User: The target is a sodium:proton antiporter from Lactiplantibacillus, possibly one domain of it: MGVNSMLSLGIRPGLIASHTIVINDALSYQIRLSKLRLGPDVYRLDIRATTTLGRLTVSHAHYHNFATAQQAFNHQRHQLESH

The starting minibinder is: SSKFEFDADVEGFGPEDAEYVRARLRGVAERIEEILREIDDDEEREEKKQHFLLVFLKVLAEIIEEVEERRRRENQ

The two are predicted to dock like this:
């Protein structure tokens, strides 16, 4: 978990933040927040599952405001951590 | 957004397993989208979408277990 992910709030497209949750020996989820190149304020929240058989990107949502995107990332993180 | 979207990029699976997983997850996503489409209130729809994400992840785990068990039987 790097503090640097918050410092990349900035202007540049790419990965802003990520968090990995281990479910068991066979399954983990990575929650990812990215800024897309599609416009000045387009953000994507992904969940990527890693399994013994392979890796999948499971879901995604898009936001047009960084604060909303960050709030969604934190909410999703807490939701998955409690389950 | 009103649409439940997912992108299952299934790496490491054989082609038959990958198609099976994609088809199963697509079916679940379509049923979730159908339910969400009937919810008129934006706030309520967003809350249900997050709930259904948890359901989707549970189904994913079940599907992976199914594929792993099938592979074990084929290796006997």
């Amino acid at each position: 978990m790097g503090v640097n992910s918050m410092l990349s709030l900035g202007i540049r497209p790419g990965l802003i933040a990520s968090h990995t949750i281990v479910i068991n020996d066979a399954l983990s989820y990575q929650i990812r927040l990215s800024k897309l190149r599609l416009g000045p304020d387009v953000y994507r929240l992904d969940i990527r599952a890693t399994t013994t058989l392979g890796r999948l990107t499971v879901s995604h949502a898009h936001y047009h405001n960084f604060a909303t995107a960050q709030q969604a990332f934190n909410h999703q993180r807490h939701q998955l951590e409690s389950h | 957004s009103s649409k439940f979207e997912f992108d299952a990029d299934v790496e490491g699976f054989g082609p038959e397993d990958a198609e099976y997983v994609r088809a199963r997850l697509r079916g679940v996503a379509e049923r979730i989208e159908e339910i969400l489409r009937e919810i008129d209130d934006d706030e309520e729809r967003e809350e249900k979408k997050q709930h259904f994400l948890l359901v989707f992840l549970k189904v994913l785990a079940e599907i992976i277990e199914e594929v792993e068990e099938r592979r074990r039987r084929e290796n006997q």

Where do they meet?

Model: All structures and outcomes here are computed predictions, not experimental measurements. Binder Ala8 and Glu11 pair backbones with the target strand at Thr57 and Arg55. The binder's second helix covers a hydrophobic surface including target Tyr29, Ile47, Leu53, Leu56, Val58 and Leu80. Each step modifies the running best, and only improvements carry forward.

User: What does Val10Leu/Leu25Arg/Glu68Gln do to the binder?

Model: It is predicted to weaken binding. Originally, Val10 rests on target Leu56, Leu25 grazes it, and Glu68 hydrogen-bonds to target Thr52. The variant has no reliable pose, so the cause is unclear.

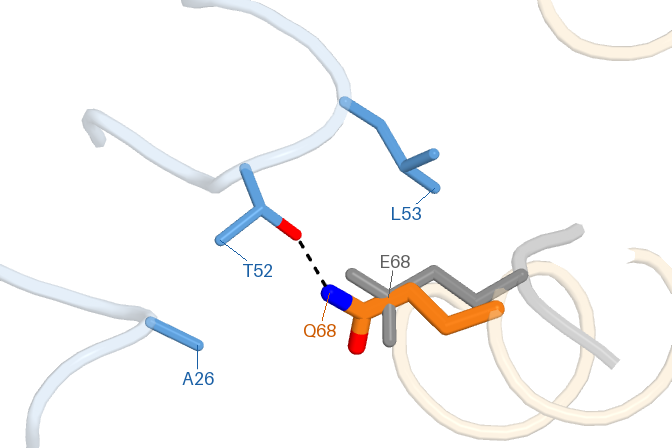
Glu68Gln near target Thr52 and Leu53, with the old side chain gray, the new orange and target residues blue. The close-ups each come from a single predicted structure, whose polar contacts are dashed; the description keeps to bonds found in a majority of the models.

User: And Asp9Leu/Leu25Phe/Ala61Trp?

Model: Predicted affinity is much lower. All three original residues only brush the target. Larger side chains may crowd the interface or fold, but no dependable pose confirms this.

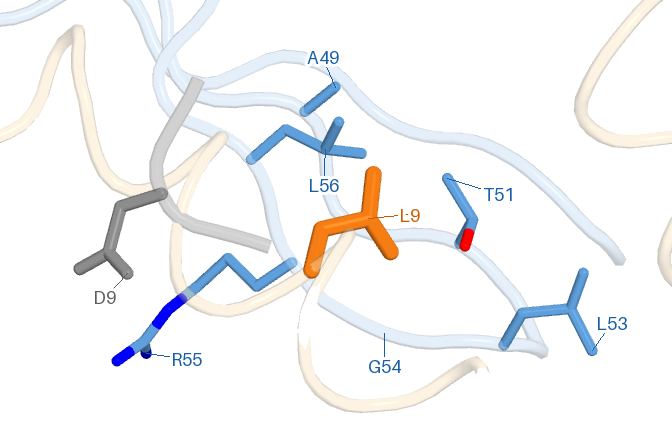
Asp9Leu overlaid on the earlier pose, near target Arg55 and Leu56.

User: What about Phe6Ala/Val10Ile/Leu54Tyr?

Model: This step is predicted to be neutral. Position 10 loses its packing against target Leu56, and position 54 keeps target His83 but loses Gln79. New backbone bonds to target Val58 and His60 may compensate.

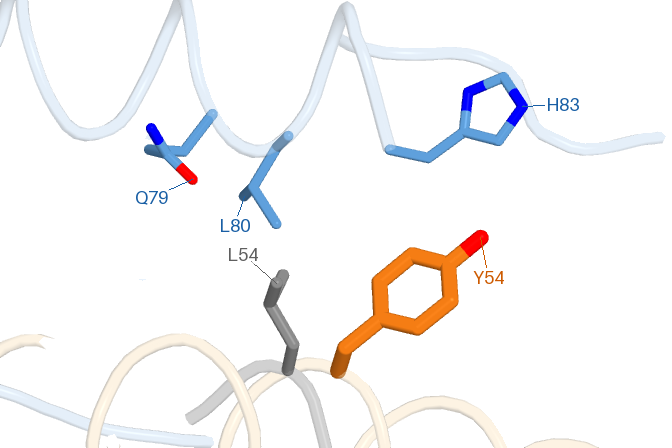
Leu54Tyr beside target Gln79, Leu80 and His83.

User: How does Asp7Asn/Glu11Phe/Ile64Val fare?

Model: It is predicted to be strongly deleterious. The pose is uncertain, but phenylalanine cannot keep Glu11's salt bridge to target Arg55, and valine may reach target Thr51 less well than Ile64.

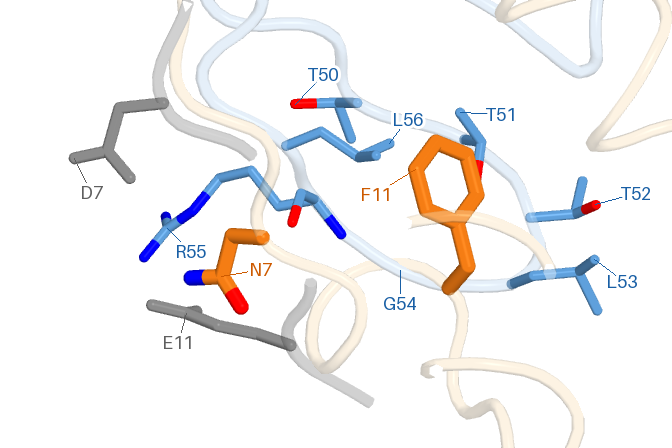
Glu11Phe and Asp7Asn overlaid on the earlier pose, with target Arg55 and Leu56.

User: And Glu11Leu/Leu60Ala/Glu68Ala?

Model: Binding is predicted to weaken. The variant cannot be placed reliably, though it removes the charge facing target Arg55 and shortens side chains that cover target Leu56 and Leu53.

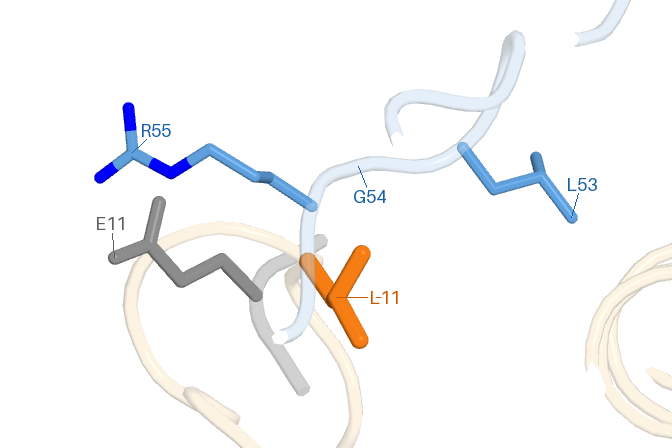
Glu11Leu near target Gly54 and Arg55.

User: What of Glu5Thr/Glu11Leu/Leu25Met?

Model: Predicted affinity is lower. Losing the salt bridge to target Arg55 may again matter, as may altering Glu5, which hydrogen-bonds to target His60. The new contacts are unresolved.

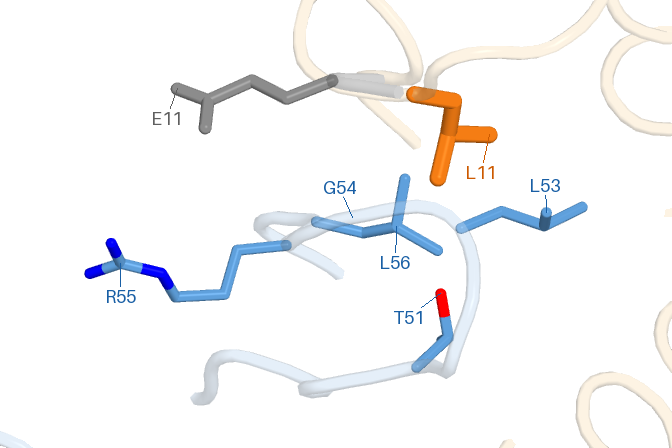
Glu11Leu with target Leu53, Arg55 and Leu56.

User: And Glu5Trp/Leu54Met/Ile64Gln?

Model: The predicted effect is neutral. Trp5 lies against target His60 without the old hydrogen bond, and Met54 trades target Gln79 for Leu80. Gln64 leaves target Thr51 to touch Leu53 and hydrogen-bond with Thr52. Gains and losses seem to cancel.

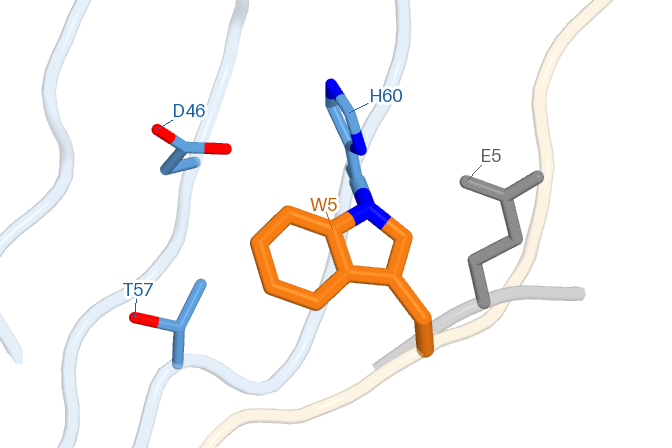
Glu5Trp near target His60, with the old binder overlaid on the new pose.

User: What does Asp9Trp/Leu25Tyr do?

Model: It is predicted to be harmful. Two residues that skim the target around Leu56 become bulky aromatics. They may fit poorly, although no trustworthy pose emerges.

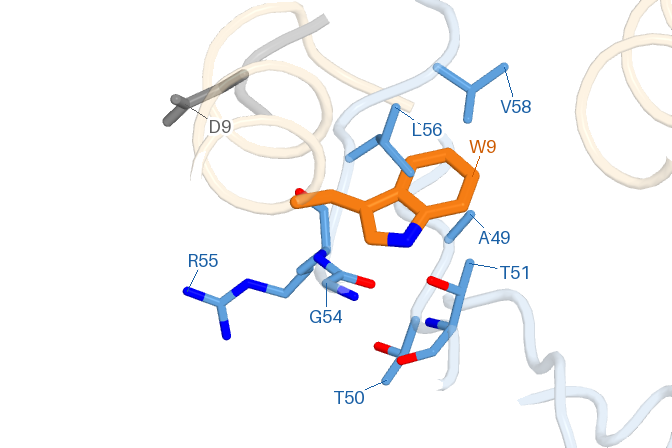
Asp9Trp overlaid on the earlier pose, near target Arg55 and Leu56.

User: How about Leu53Val/Leu60Asp/Ile64Gln?

Model: Predicted affinity falls sharply. The original residues meet target Ile47, Leu56 and Thr51, respectively. Burying aspartate's charge against leucine is probably costly, but the pose is uncertain and that replacement is not isolated.

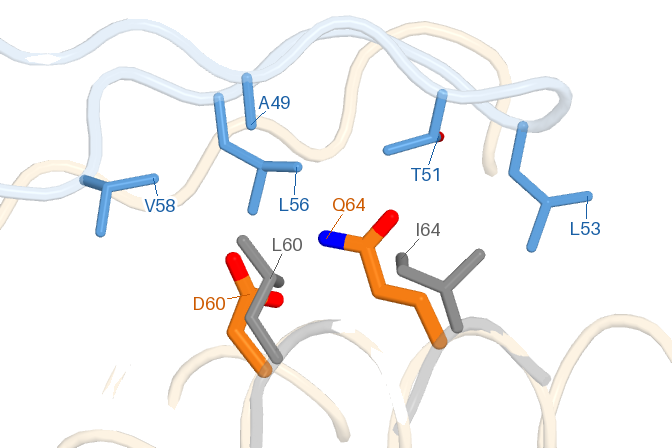
Ile64Gln and Leu60Asp overlaid on the earlier pose, near target Thr51 and Leu56.

User: And Glu11Asp/Leu57Phe/Ile64Ala?

Model: This is predicted to be very harmful, leaving the start as the running best. Leu57 nestles among target Tyr29, Ile47, Val58 and Leu80, where a ring may not fit. Asp11 and Ala64 may fall short of target Arg55 and Thr51. No reliable pose settles it.

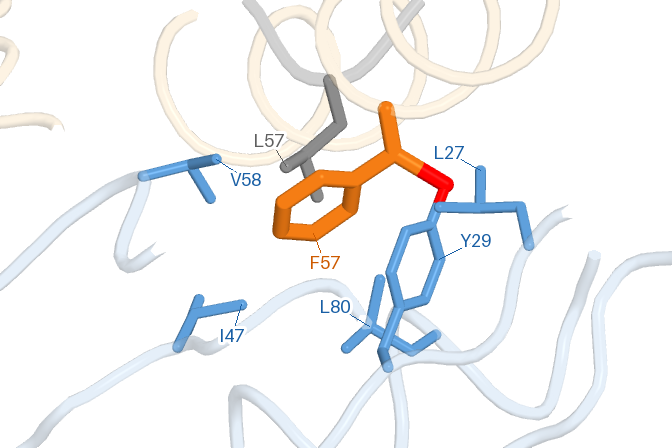
Leu57Phe among target Tyr29, Ile47, Val58 and Leu80.

User: What about Asp9Glu/Val10Met/Glu68Leu?

Model: It is predicted to strengthen binding greatly and becomes the running best. The longer Glu9 hydrogen-bonds to target Thr57, which Asp9 only grazes. Met10 stays on target Leu56, while Leu68 gives up the bond to target Thr52 but offers neighbouring Leu53 a nonpolar partner. Any of these may contribute.

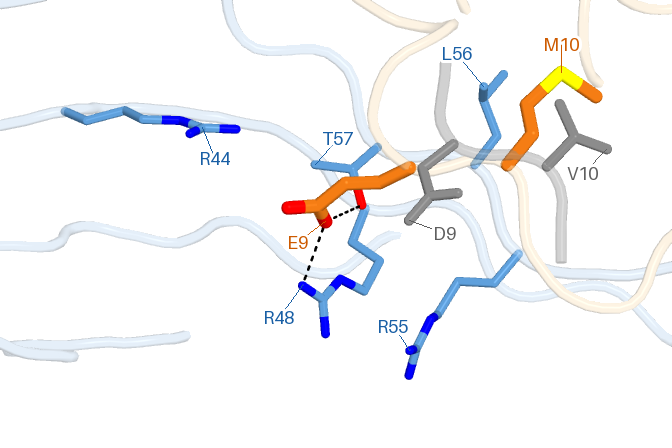
Asp9Glu and Val10Met beside target Arg55, Leu56 and Thr57.

User: And Phe13Met/Leu54Arg/Val67Pro?

Model: Predicted affinity is far lower. Phe13 and Val67 both cover target Leu53, and binder Leu54 meets target Gln79 and Leu80. The new arrangement is unresolved, but losing a ring, adding a charge and putting proline in a helix could each hurt.

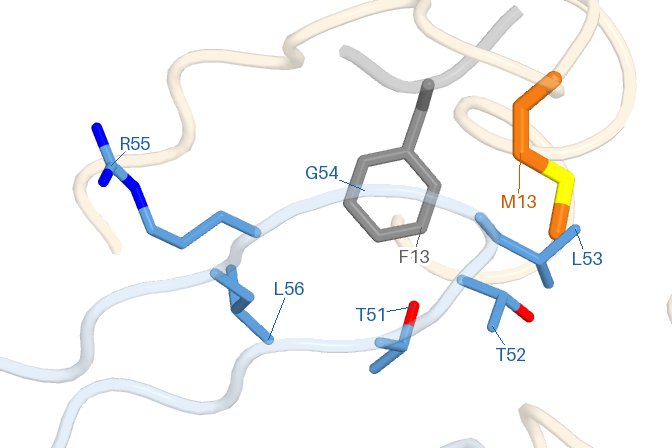
Phe13Met overlaid on the earlier pose, near target Leu53, Gly54 and Arg55.

User: How does Ser2Gly/Asp7Val/Ala8Ile fare?

Model: It is predicted to be beneficial and carries forward. None of the three old residues holds a steady contact in the preceding design. Val7 now lies along target Thr57 through His60 and pairs backbones with Val58, while Gly2 and Ile8 touch only lightly. Valine and isoleucine favor extended backbones, which may support this pairing.

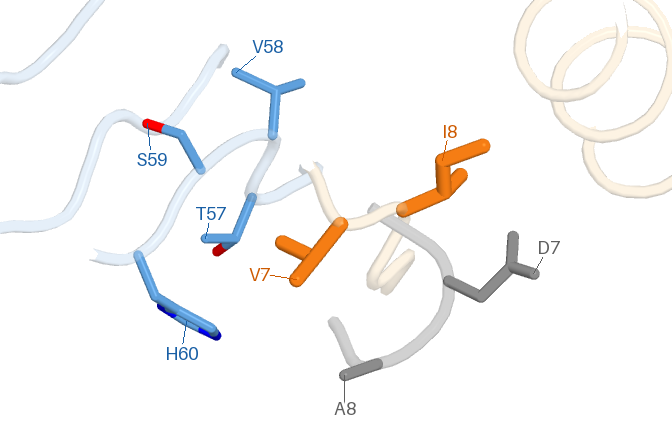
Asp7Val and Ala8Ile along target Thr57 through His60, with the old binder overlaid on the new pose.

User: And Phe4Ile/Phe56Leu?

Model: Predicted affinity is higher, so both replacements join the running best. The phenylalanines rest against target Ala61 and Val58, respectively, whereas their smaller successors hardly reach them. The contacts do not explain the gain.

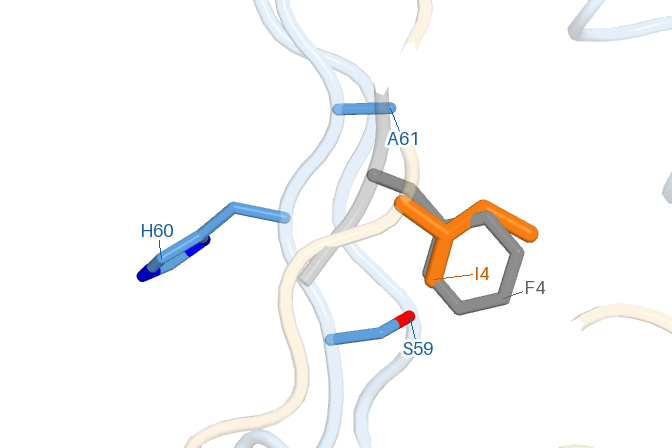
Phe4Ile near target Ser59, His60 and Ala61.

User: What does Phe6Tyr/Leu53Arg do?

Model: It is predicted to be deleterious. Binder position 53 exchanges packing on target Ile47 for hydrogen bonds to target Ser59 and Gln76, while position 6 stays peripheral. The polar bonds may not repay the lost hydrophobic contact.

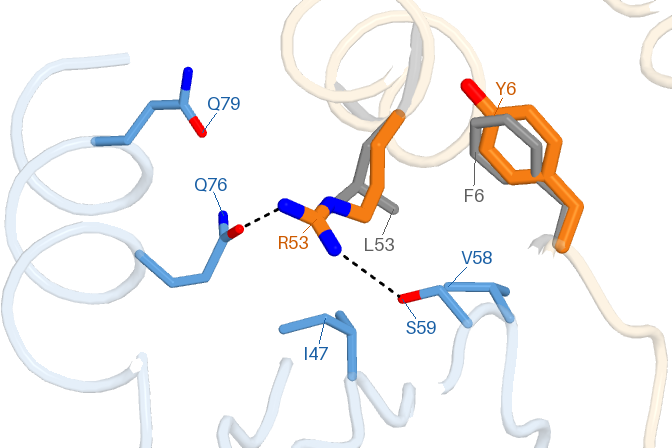
Leu53Arg and Phe6Tyr with target Ile47, Ser59 and Gln76.

User: And Gly27Pro/Arg37Ala/Lys58Arg?

Model: This step is predicted to be harmless, but is not kept. Binder positions 27 and 37 have no lasting target contact before or after, and either residue at 58 only brushes target Tyr29.

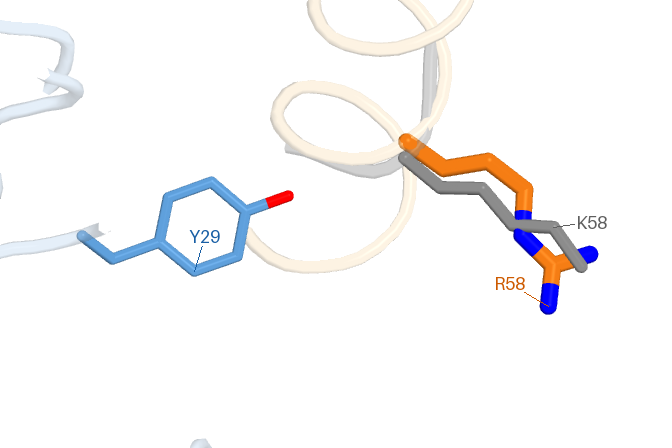
Lys58Arg beside target Tyr29.

User: What of Glu11Met/Phe13Asp/Leu53Tyr?

Model: Binding is predicted to weaken greatly. Met11 touches target Arg55 without the salt bridge or backbone bond, and Asp13 abandons Phe13's patch on target Leu53 through Leu56. Tyr53 still meets target Ile47, so the other two replacements seem likelier causes.

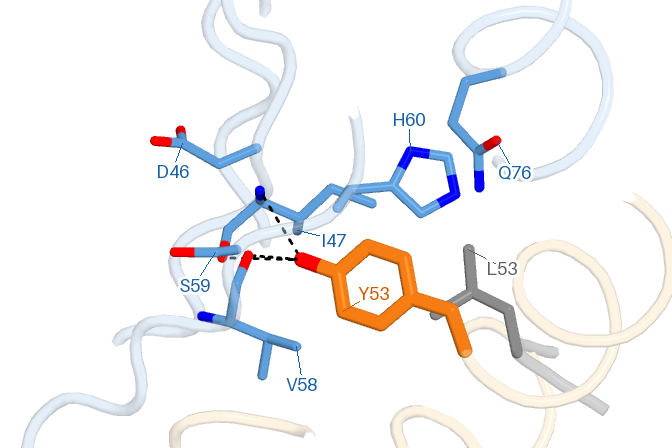
Leu53Tyr near target Ile47, Val58 and Gln76.

User: And Leu60Pro/Ile64Phe/Leu68Phe?

Model: It is predicted to be highly deleterious. Pro60 and Phe64 keep their positions' partners, but Phe68 loses target Leu53, and backbone bonds to target His60 and His62 disappear. Proline may distort the helix, or the rings may shift the binder.

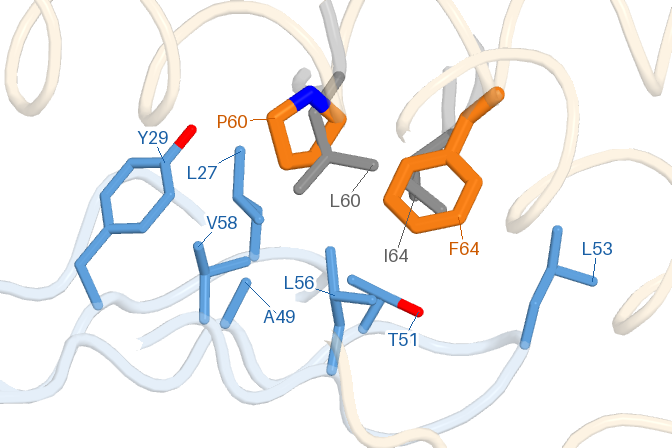
Ile64Phe and Leu60Pro near target Thr51, Leu53 and Leu56.

User: Which design is best overall?

Model: The one combining Asp9Glu/Val10Met/Glu68Leu, Ser2Gly/Asp7Val/Ala8Ile and Phe4Ile/Phe56Leu has a confidently modelled interface and much higher predicted affinity than the start: SGKIEFVIEMEGFGPEDAEYVRARLRGVAERIEEILREIDDDEEREEKKQHFLLVLLKVLAEIIEEVLERRRRENQ

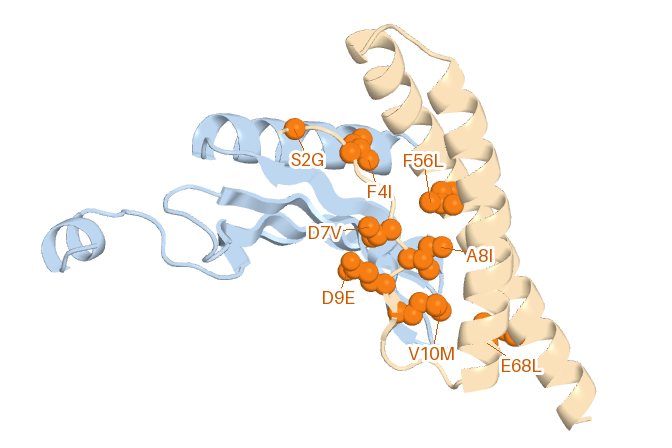
The final complex, with the target pale blue, the binder pale orange and replaced side chains as orange spheres.

User: What does this target want from a binder?

Model: The predictions favor an extended segment that pairs with the target strand, joining binder positions 2, 5, 7, 9 and 11 to the backbone of target His62, His60, Val58, Thr57 and Arg55. The favored side chains there are valine at 7, glutamate at 9 for target His60, methionine at 10 for target Leu56, glutamate at 11 for target Arg55, and phenylalanine at 13.

On the binder helix, they favor aliphatic residues: Leu53, Leu54 and Leu57 over the patch formed by target Tyr29, Ile47 and Leu80, Leu60 on target Leu56, and Ile64, Val67 and Leu68 around target Leu53.

They disfavor replacing binder Glu11 or Phe13, adding charge against the hydrophobic surface, and putting proline in the contacting helix. Because the replacements come in groups, each single-position preference remains an inference.